# A minibinder for a Phaseoleae leucine-rich repeat protein

The target was the disease resistance R13L4/SHOC-2-like LRR domain-containing protein from Phaseoleae.

Target sequence: MPKGIEKLTELRVLKGFVIGSSTKTPCKISDLENLKKLEQLNIYIESEDAFQYDEFESLKELSALKHLKISWGVSTANYDVKISLPSNLEKLHLERFPRQNIPRWLKPDMLPLSLKELNISGGKLNNMDHGEIYSKLLWFKILRLKYLKHLNVDPTNLRKLFPSLWYIEIKHVLNYPHFEWRIGED

Starting minibinder: MFYIRRDEEDGTFTMELKDGDDNLLIVVRIEDDPIELEFIDRGFDDDAFERFVDEILAYLAEREANQ

Backbone model:
Amino acid sequence: MPKGIEKLTELRVLKGFVIGSSTKTPCKISDLENLKKLEQLNIYIESEDAFQYDEFESLKELSALKHLKISWGVSTANYDVKISLPSNLEKLHLERFPRQNIPRWLKPDMLPLSLKELNISGGKLNNMDHGEIYSKLLWFKILRLKYLKHLNVDPTNLRKLFPSLWYIEIKHVLNYPHFEWRIGED
Amino acid sequence: MFYIRRDEEDGTFTMELKDGDDNLLIVVRIEDDPIELEFIDRGFDDDAFERFVDEILAYLAEREANQ
Repeated sequence: MPKGIEKLTELRVLKGFVIGSSTKTPCKISDLENLKKLEQLNIYIESEDAFQYDEFESLKELSALKHLKISWGVSTANYDVKISLPSNLEKLHLERFPRQNIPRWLKPDMLPLSLKELNISGGKLNNMDHGEIYSKLLWFKILRLKYLKHLNVDPTNLRKLFPSLWYIEIKHVLNYPHFEWRIGED
Repeated sequence: MFYIRRDEEDGTFTMELKDGDDNLLIVVRIEDDPIELEFIDRGFDDDAFERFVDEILAYLAEREANQ
């Protein structure tokens, strides 16, 4: 544990934060809870030990966080992981996400109202079905899906699943080497 | 063994923690705003990190006093 990081209360950007390490200086998300000015956090998950229970529930304490990137260094999915997204989050980037289906915490009714962009790059996701009733509620506006070789999508269906979208980018996804859509271009 | 390098050029302050082989472990960058920290490698112990944090805090205190 990097003792003393809680003292850097003026920190706005933190990168290279590795959790799930078993050796020298294991980090916990709860070590960051006093960083009330933190606006950007990039987390790398090195082992499944990081999914031991409440690690990701501490994210809710980062009240200034606007940009969150989570990168999975492991391929094993843990269905019991509870991720609590901060209420002012504007951008979420999931890199090498290990699940095949949209988890509960990523469903539209669970996303913070402030979220403007969702970026999913790499990993095992194979569908975007969230199981919610389609609605004209305003939620995130920008969807980016990249390097998802198992994801079977139809852009028309994506707009039905996420009716508030203004922009879609798809790159290196099954049957779509590149696709881009902006509201008003149809 | 761990050591701290600091450099200030054109209003940008950089502080680095390095090990005895000169490998970069942590970098902090401070311009007007924001303050950024990046962990590069986890080859530091708790004492080295605490000293690094104390040096950052000392710099910030000096900067505030010179405002």

All structures and changes in binding described here were predicted by computation, and none was confirmed by experiment.

## The loop after the fourth strand

The first mutant changed binder Lys18 to Arg and Arg42 to Tyr, and its predicted binding strength grew. Arg42 had rested against target Val18. Tyrosine kept that contact and added hydrogen bonding to the backbone of target Gly16 and Val18, plausibly anchoring the loop. Position 18, in the binder's second strand, had no lasting contact with either side chain, so tyrosine was the likelier contributor, though it was not tested alone. This mutant became the current lead.

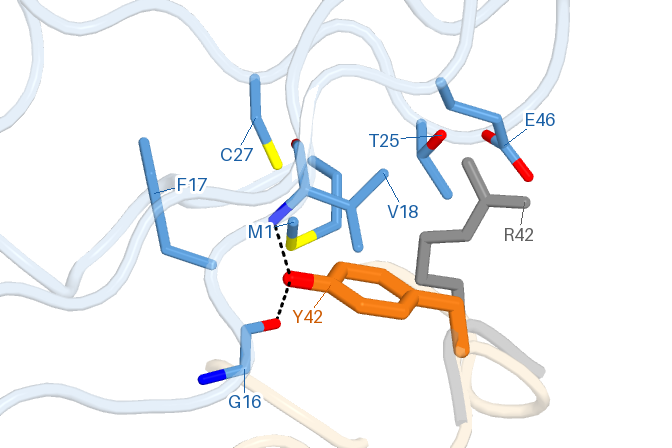
Binder Arg42 to Tyr near target Gly16, Phe17 and Val18, with the old side chain in gray, the new one in orange and target residues in blue. The close-ups each come from a single predicted structure, whose polar contacts are dashed; only those that persist from model to model count as bonds in the text.

## The fourth strand and the helix

Engineered into the current lead, Leu37 to Asp and Ile56 to Lys greatly loosened predicted binding. Leu37, in the fourth strand, had lain against target Leu11 and Leu14 while its backbone hydrogen-bonded to Val13 and Lys15. Ile56, in the helix, had touched target Leu8. The mutant could not be placed reliably on the target, perhaps because charged groups are costly to bury among leucines.

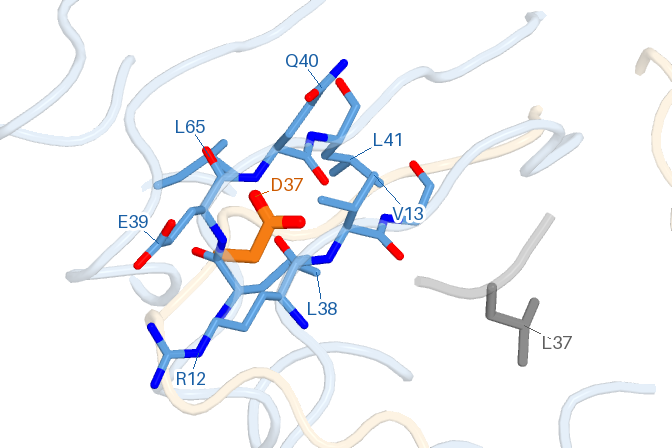
Binder Leu37 to Asp, overlaid on the earlier design's pose, near target Arg12, Val13 and Leu14.

Glu38 to Arg with Phe44 to Met brought a decline in predicted affinity from the current lead. Glu38 had lain alongside target Lys15, and arginine there set one positive charge beside another. Salt bridges appeared from binder Asp33 to target Arg12 and from binder Glu36 to target Lys15, but apparently did not compensate. Loop position 44 stayed out of steady contact, making repulsion the readier explanation.

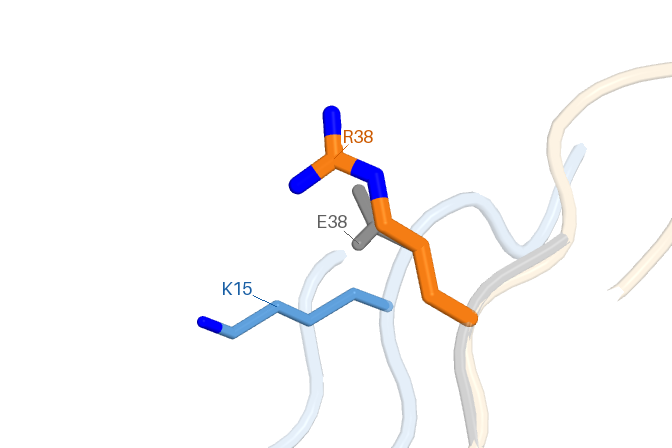
Binder Glu38 to Arg beside target Lys15.

The mutant carrying Ile35 to Thr and Leu37 to Ile was judged a severely impaired binder in the model. The backbone hydrogen bonds of these strand residues survived, but their packing changed. Threonine left target Glu10 and Leu11 to touch and hydrogen-bond with Arg12, while isoleucine kept target Leu11 and lost Leu14. Binder Phe39 also lost target Gly16 and Phe17, and binder Tyr42 lost its bond to Gly16. New salt bridges to target Lys7 and Arg12 did not rescue the mutant, suggesting that a close nonpolar fit mattered more.

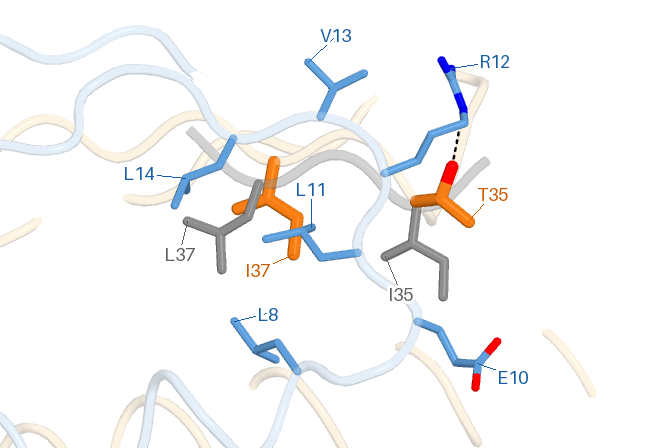
Binder Ile35 to Thr and Leu37 to Ile among target Glu10, Leu11, Arg12, Val13 and Leu14.

Compared with the current lead, Leu37 to Glu with Phe49 to Leu produced far looser predicted binding. No dependable pose emerged. An acid again replaced the leucine that had met target Leu11 and Leu14, while the helix lost the ring that had covered target Pro2, Lys3, Gly4 and Ile5. Either substitution could have been responsible.

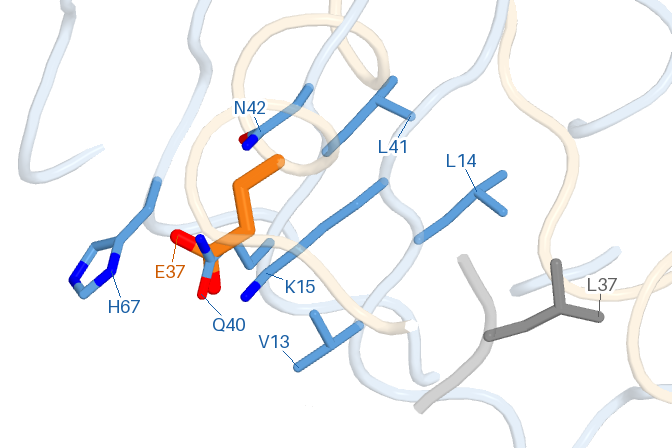
Binder Leu37 to Glu, overlaid on the earlier design's pose, near target Val13, Leu14 and Lys15.

For the mutant with Phe39 to Leu and Leu57 to Asp, the computed strength of binding shrank. Leu39 preserved the strand's backbone bond to target Lys15 and its contacts with Gly16 and Phe17, but no longer reached Ile5 or Leu14. In the helix, Leu57 had leaned on target Lys7 and Leu8, whereas aspartate only grazed Leu8. Each substitution withdrew nonpolar surface, which probably explained the loss.

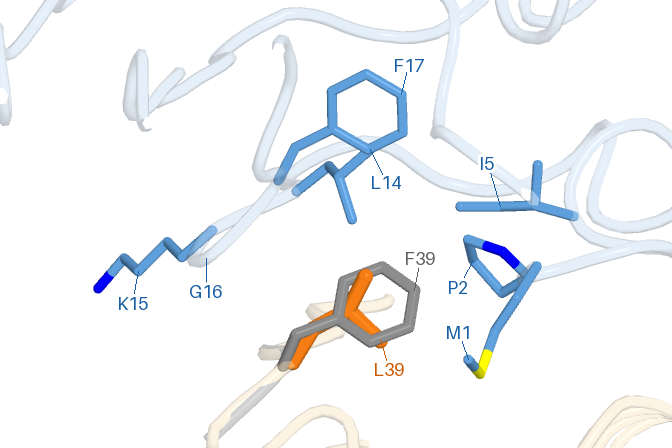
Binder Phe39 to Leu near target Ile5, Leu14, Gly16 and Phe17.

Introduced together, Ile35 to Val and Glu55 to Ala tightened predicted binding. Valine, branched like isoleucine but smaller, kept the packing on target Glu10 and Leu11 and the backbone bonds to Arg12 and Val13. Helix position 55 had no steady partner before or after. Alanine generally favors helices, but the contacts did not explain the gain. Both substitutions were carried into the current lead.

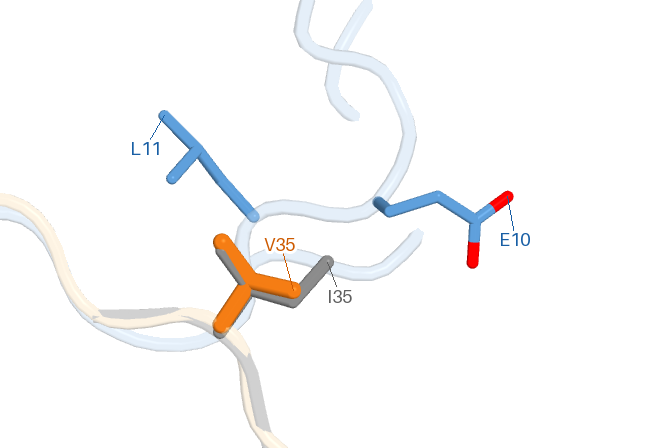
Binder Ile35 to Val beside target Glu10 and Leu11.

Asp47 to Ala gave no appreciable departure from the current lead in predicted affinity. Neither side chain at this helix position engaged the target, consistent with a dispensable charge. The substitution was not retained.

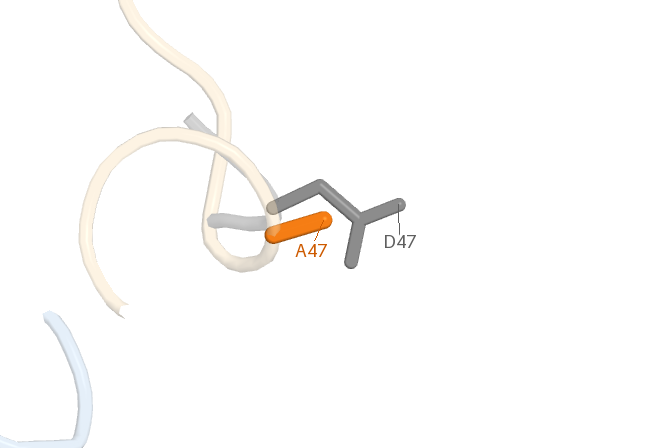
Binder Asp47 to Ala, with no target residue near enough to be drawn.

The mutant combining Glu36 to Pro and Glu38 to Leu was predicted to be a greatly impaired binder. The glutamates had rested on target Val13 and Lys15, respectively, and without them the model found no convincing pose. Proline lacks an amide hydrogen and restricts the backbone, so it may have distorted the pairing strand. Leucine also removed a negative charge near target Lys15.

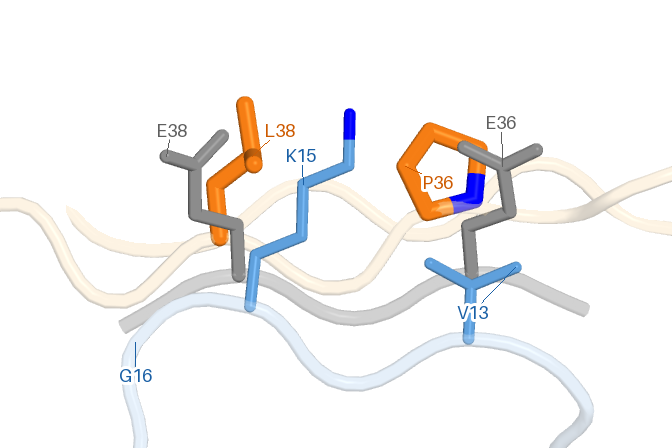
Binder Glu36 to Pro and Glu38 to Leu near target Val13, Lys15 and Gly16.

Against the current lead, Glu36 to Tyr with Phe49 to Met produced roughly equivalent predicted binding. Tyrosine kept target Val13 and extended to Lys15, showing that position 36 could do without an acid. Methionine held target Pro2 and Lys3 but gave up Gly4 and Ile5, while binder Asp46 gained contact with Lys3. Gains and losses may have cancelled, and neither substitution was kept.

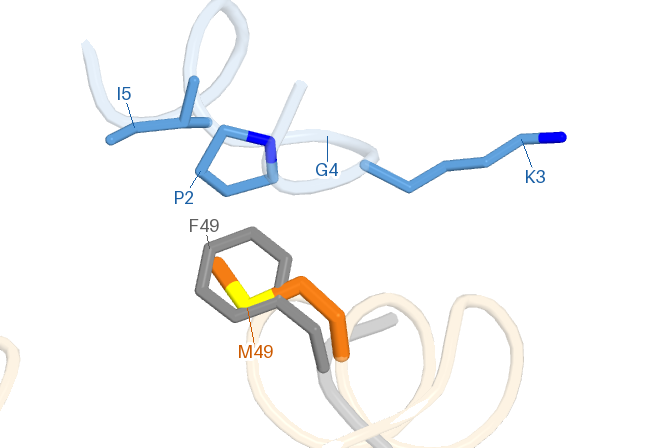
Binder Phe49 to Met near target Pro2, Lys3, Gly4 and Ile5.

## The first strand

For the Ile4 to Val mutant, the predicted strength of binding rose. Neither residue made steady contact with the target, yet the interface shifted. Binder Pro34 met target Leu8, and binder Asp33 approached target Glu10 despite their like charges. Binder Val35 left target Glu10 and Leu11, and binder Ile56 left Leu8. The smaller side chain may have altered the binder's internal packing, although these contacts offered no clear reason for a gain. This mutant became the current lead.

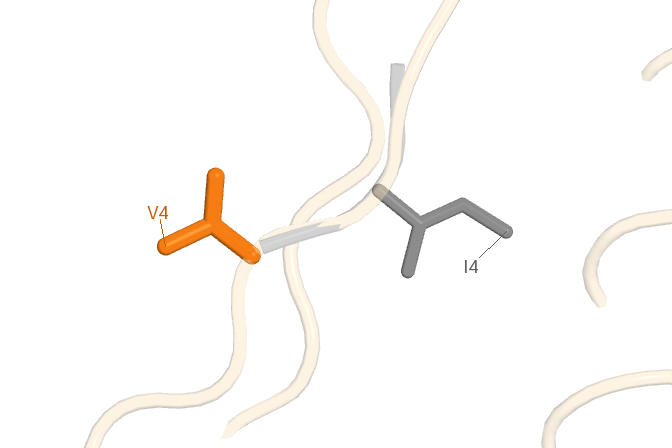
Binder Ile4 to Val, with the old binder overlaid on the new pose and no target residue near enough to be drawn.

## The surfaces facing the target's amino terminus

Built into the current lead, Val35 to Leu and Phe49 to Met sharply loosened predicted binding. Leucine kept the backbone bonds but packed on target Glu10 and Leu11 where valine had touched Arg12. Methionine again missed target Ile5. Binder Pro34 moved from target Leu8 to Arg12, binder Asp33 left Glu10, and the helix regained contacts with Leu8. Since Met49 had been tolerated in another background, suspicion fell on Leu35, which lacks the strand-favoring beta branch of valine and isoleucine.

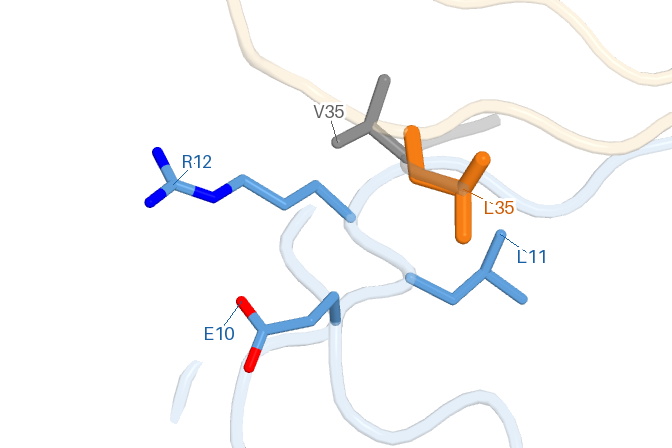
Binder Val35 to Leu beside target Glu10, Leu11 and Arg12.

Phe49 to Tyr with Asp54 to Glu brought a steep decline in computed affinity. Tyrosine kept target Pro2 and Lys3 but lost Ile5, possibly because its hydroxyl suited that nonpolar spot poorly. Asp54 had formed a salt bridge with target Lys7, which the longer glutamate did not sustain. Binder Asp33, Pro34 and Val35 also reverted toward their earlier contacts, so no single cause could be assigned.

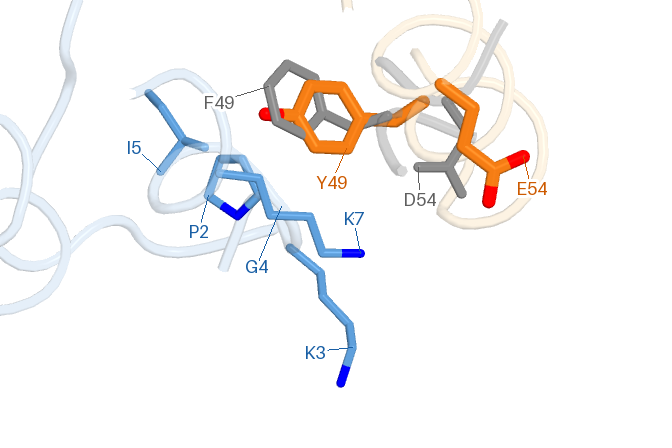
Binder Phe49 to Tyr and Asp54 to Glu near target Pro2, Lys3, Ile5 and Lys7.

The mutant with Asp33 to Trp and Glu38 to Tyr was modelled as a much poorer binder. Tryptophan removed the like-charge pairing with target Glu10, but only brushed Arg12. Tyrosine still lay against target Lys15, without glutamate's complementary charge. Binder Pro34 lost target Leu8, while binder Val35 and Ile56 recovered their older contacts. The added aromatic bulk apparently found little useful surface, though the contacts did not account for so large a loss.

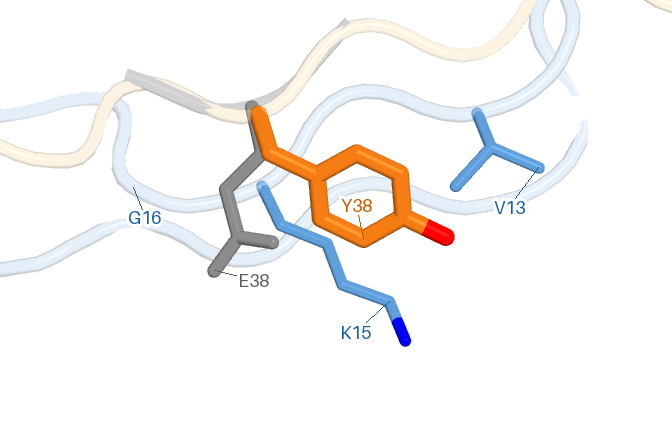
Binder Glu38 to Tyr near target Val13, Lys15 and Gly16.

Compared with the current lead, Asp46 to Gly produced about equivalent predicted binding. Aspartate, early in the helix, had touched target Met1, Lys3 and Thr25, whereas glycine merely skimmed Lys3 and Thr25. Those contacts therefore seemed to contribute little, and the substitution was not adopted.

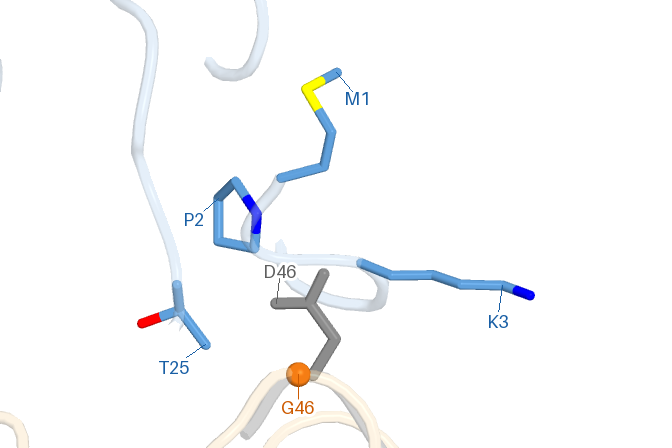
Binder Asp46 to Gly near target Met1, Lys3 and Thr25.

## The whole interface

The best design carried Ile4 to Val, Lys18 to Arg, Ile35 to Val, Arg42 to Tyr and Glu55 to Ala. It was predicted to bind far better than the starting minibinder, with a confidently modelled interface.

Final sequence: MFYVRRDEEDGTFTMELRDGDDNLLIVVRIEDDPVELEFIDYGFDDDAFERFVDAILAYLAEREANQ

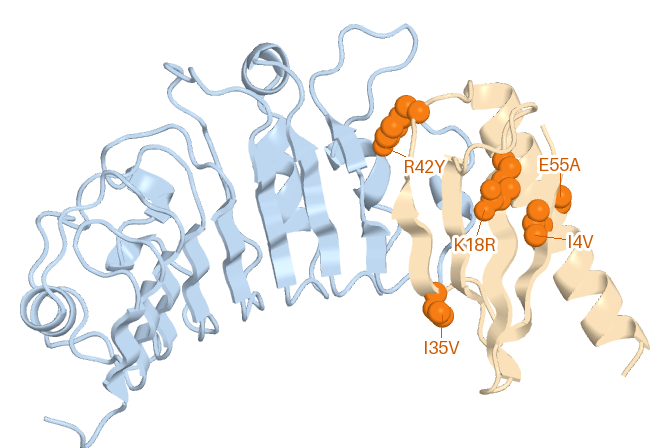
The final complex, with the target in pale blue, the binder in pale orange and side chains that differ from the start as orange spheres.

The predictions favored a binder strand whose backbone paired, at positions 35, 37 and 39, with target Arg12, Val13 and Lys15. The preferred side chains were nonpolar and specific in shape: beta-branched valine at 35, leucine at 37 against target Leu11 and Leu14, and phenylalanine at 39 reaching target Ile5 and Leu14. Tyrosine at 42 extended the hydrogen bonding to target Gly16 and Val18, and valine at 4 appeared to help indirectly.

In the favored helix, Phe49, Val53 and Leu57 covered the target's stretch from Pro2 to Leu8. Acids complemented the target's basic residues, with binder Glu31 at Arg12, Glu38 near Lys15, Glu50 at Lys3 and Lys7, and Asp54 at Lys7. Binder positions 46 and 47 tolerated smaller residues, and 36 accepted tyrosine.

The predictions disfavored mutants that put charges at nonpolar positions 37, 56 or 57, placed proline in the pairing strand, replaced the acid at 38, or reshaped the fit at 35, 37 and 39 with near relatives such as leucine for valine. Those warnings came from paired substitutions, so the share of each remained an inference.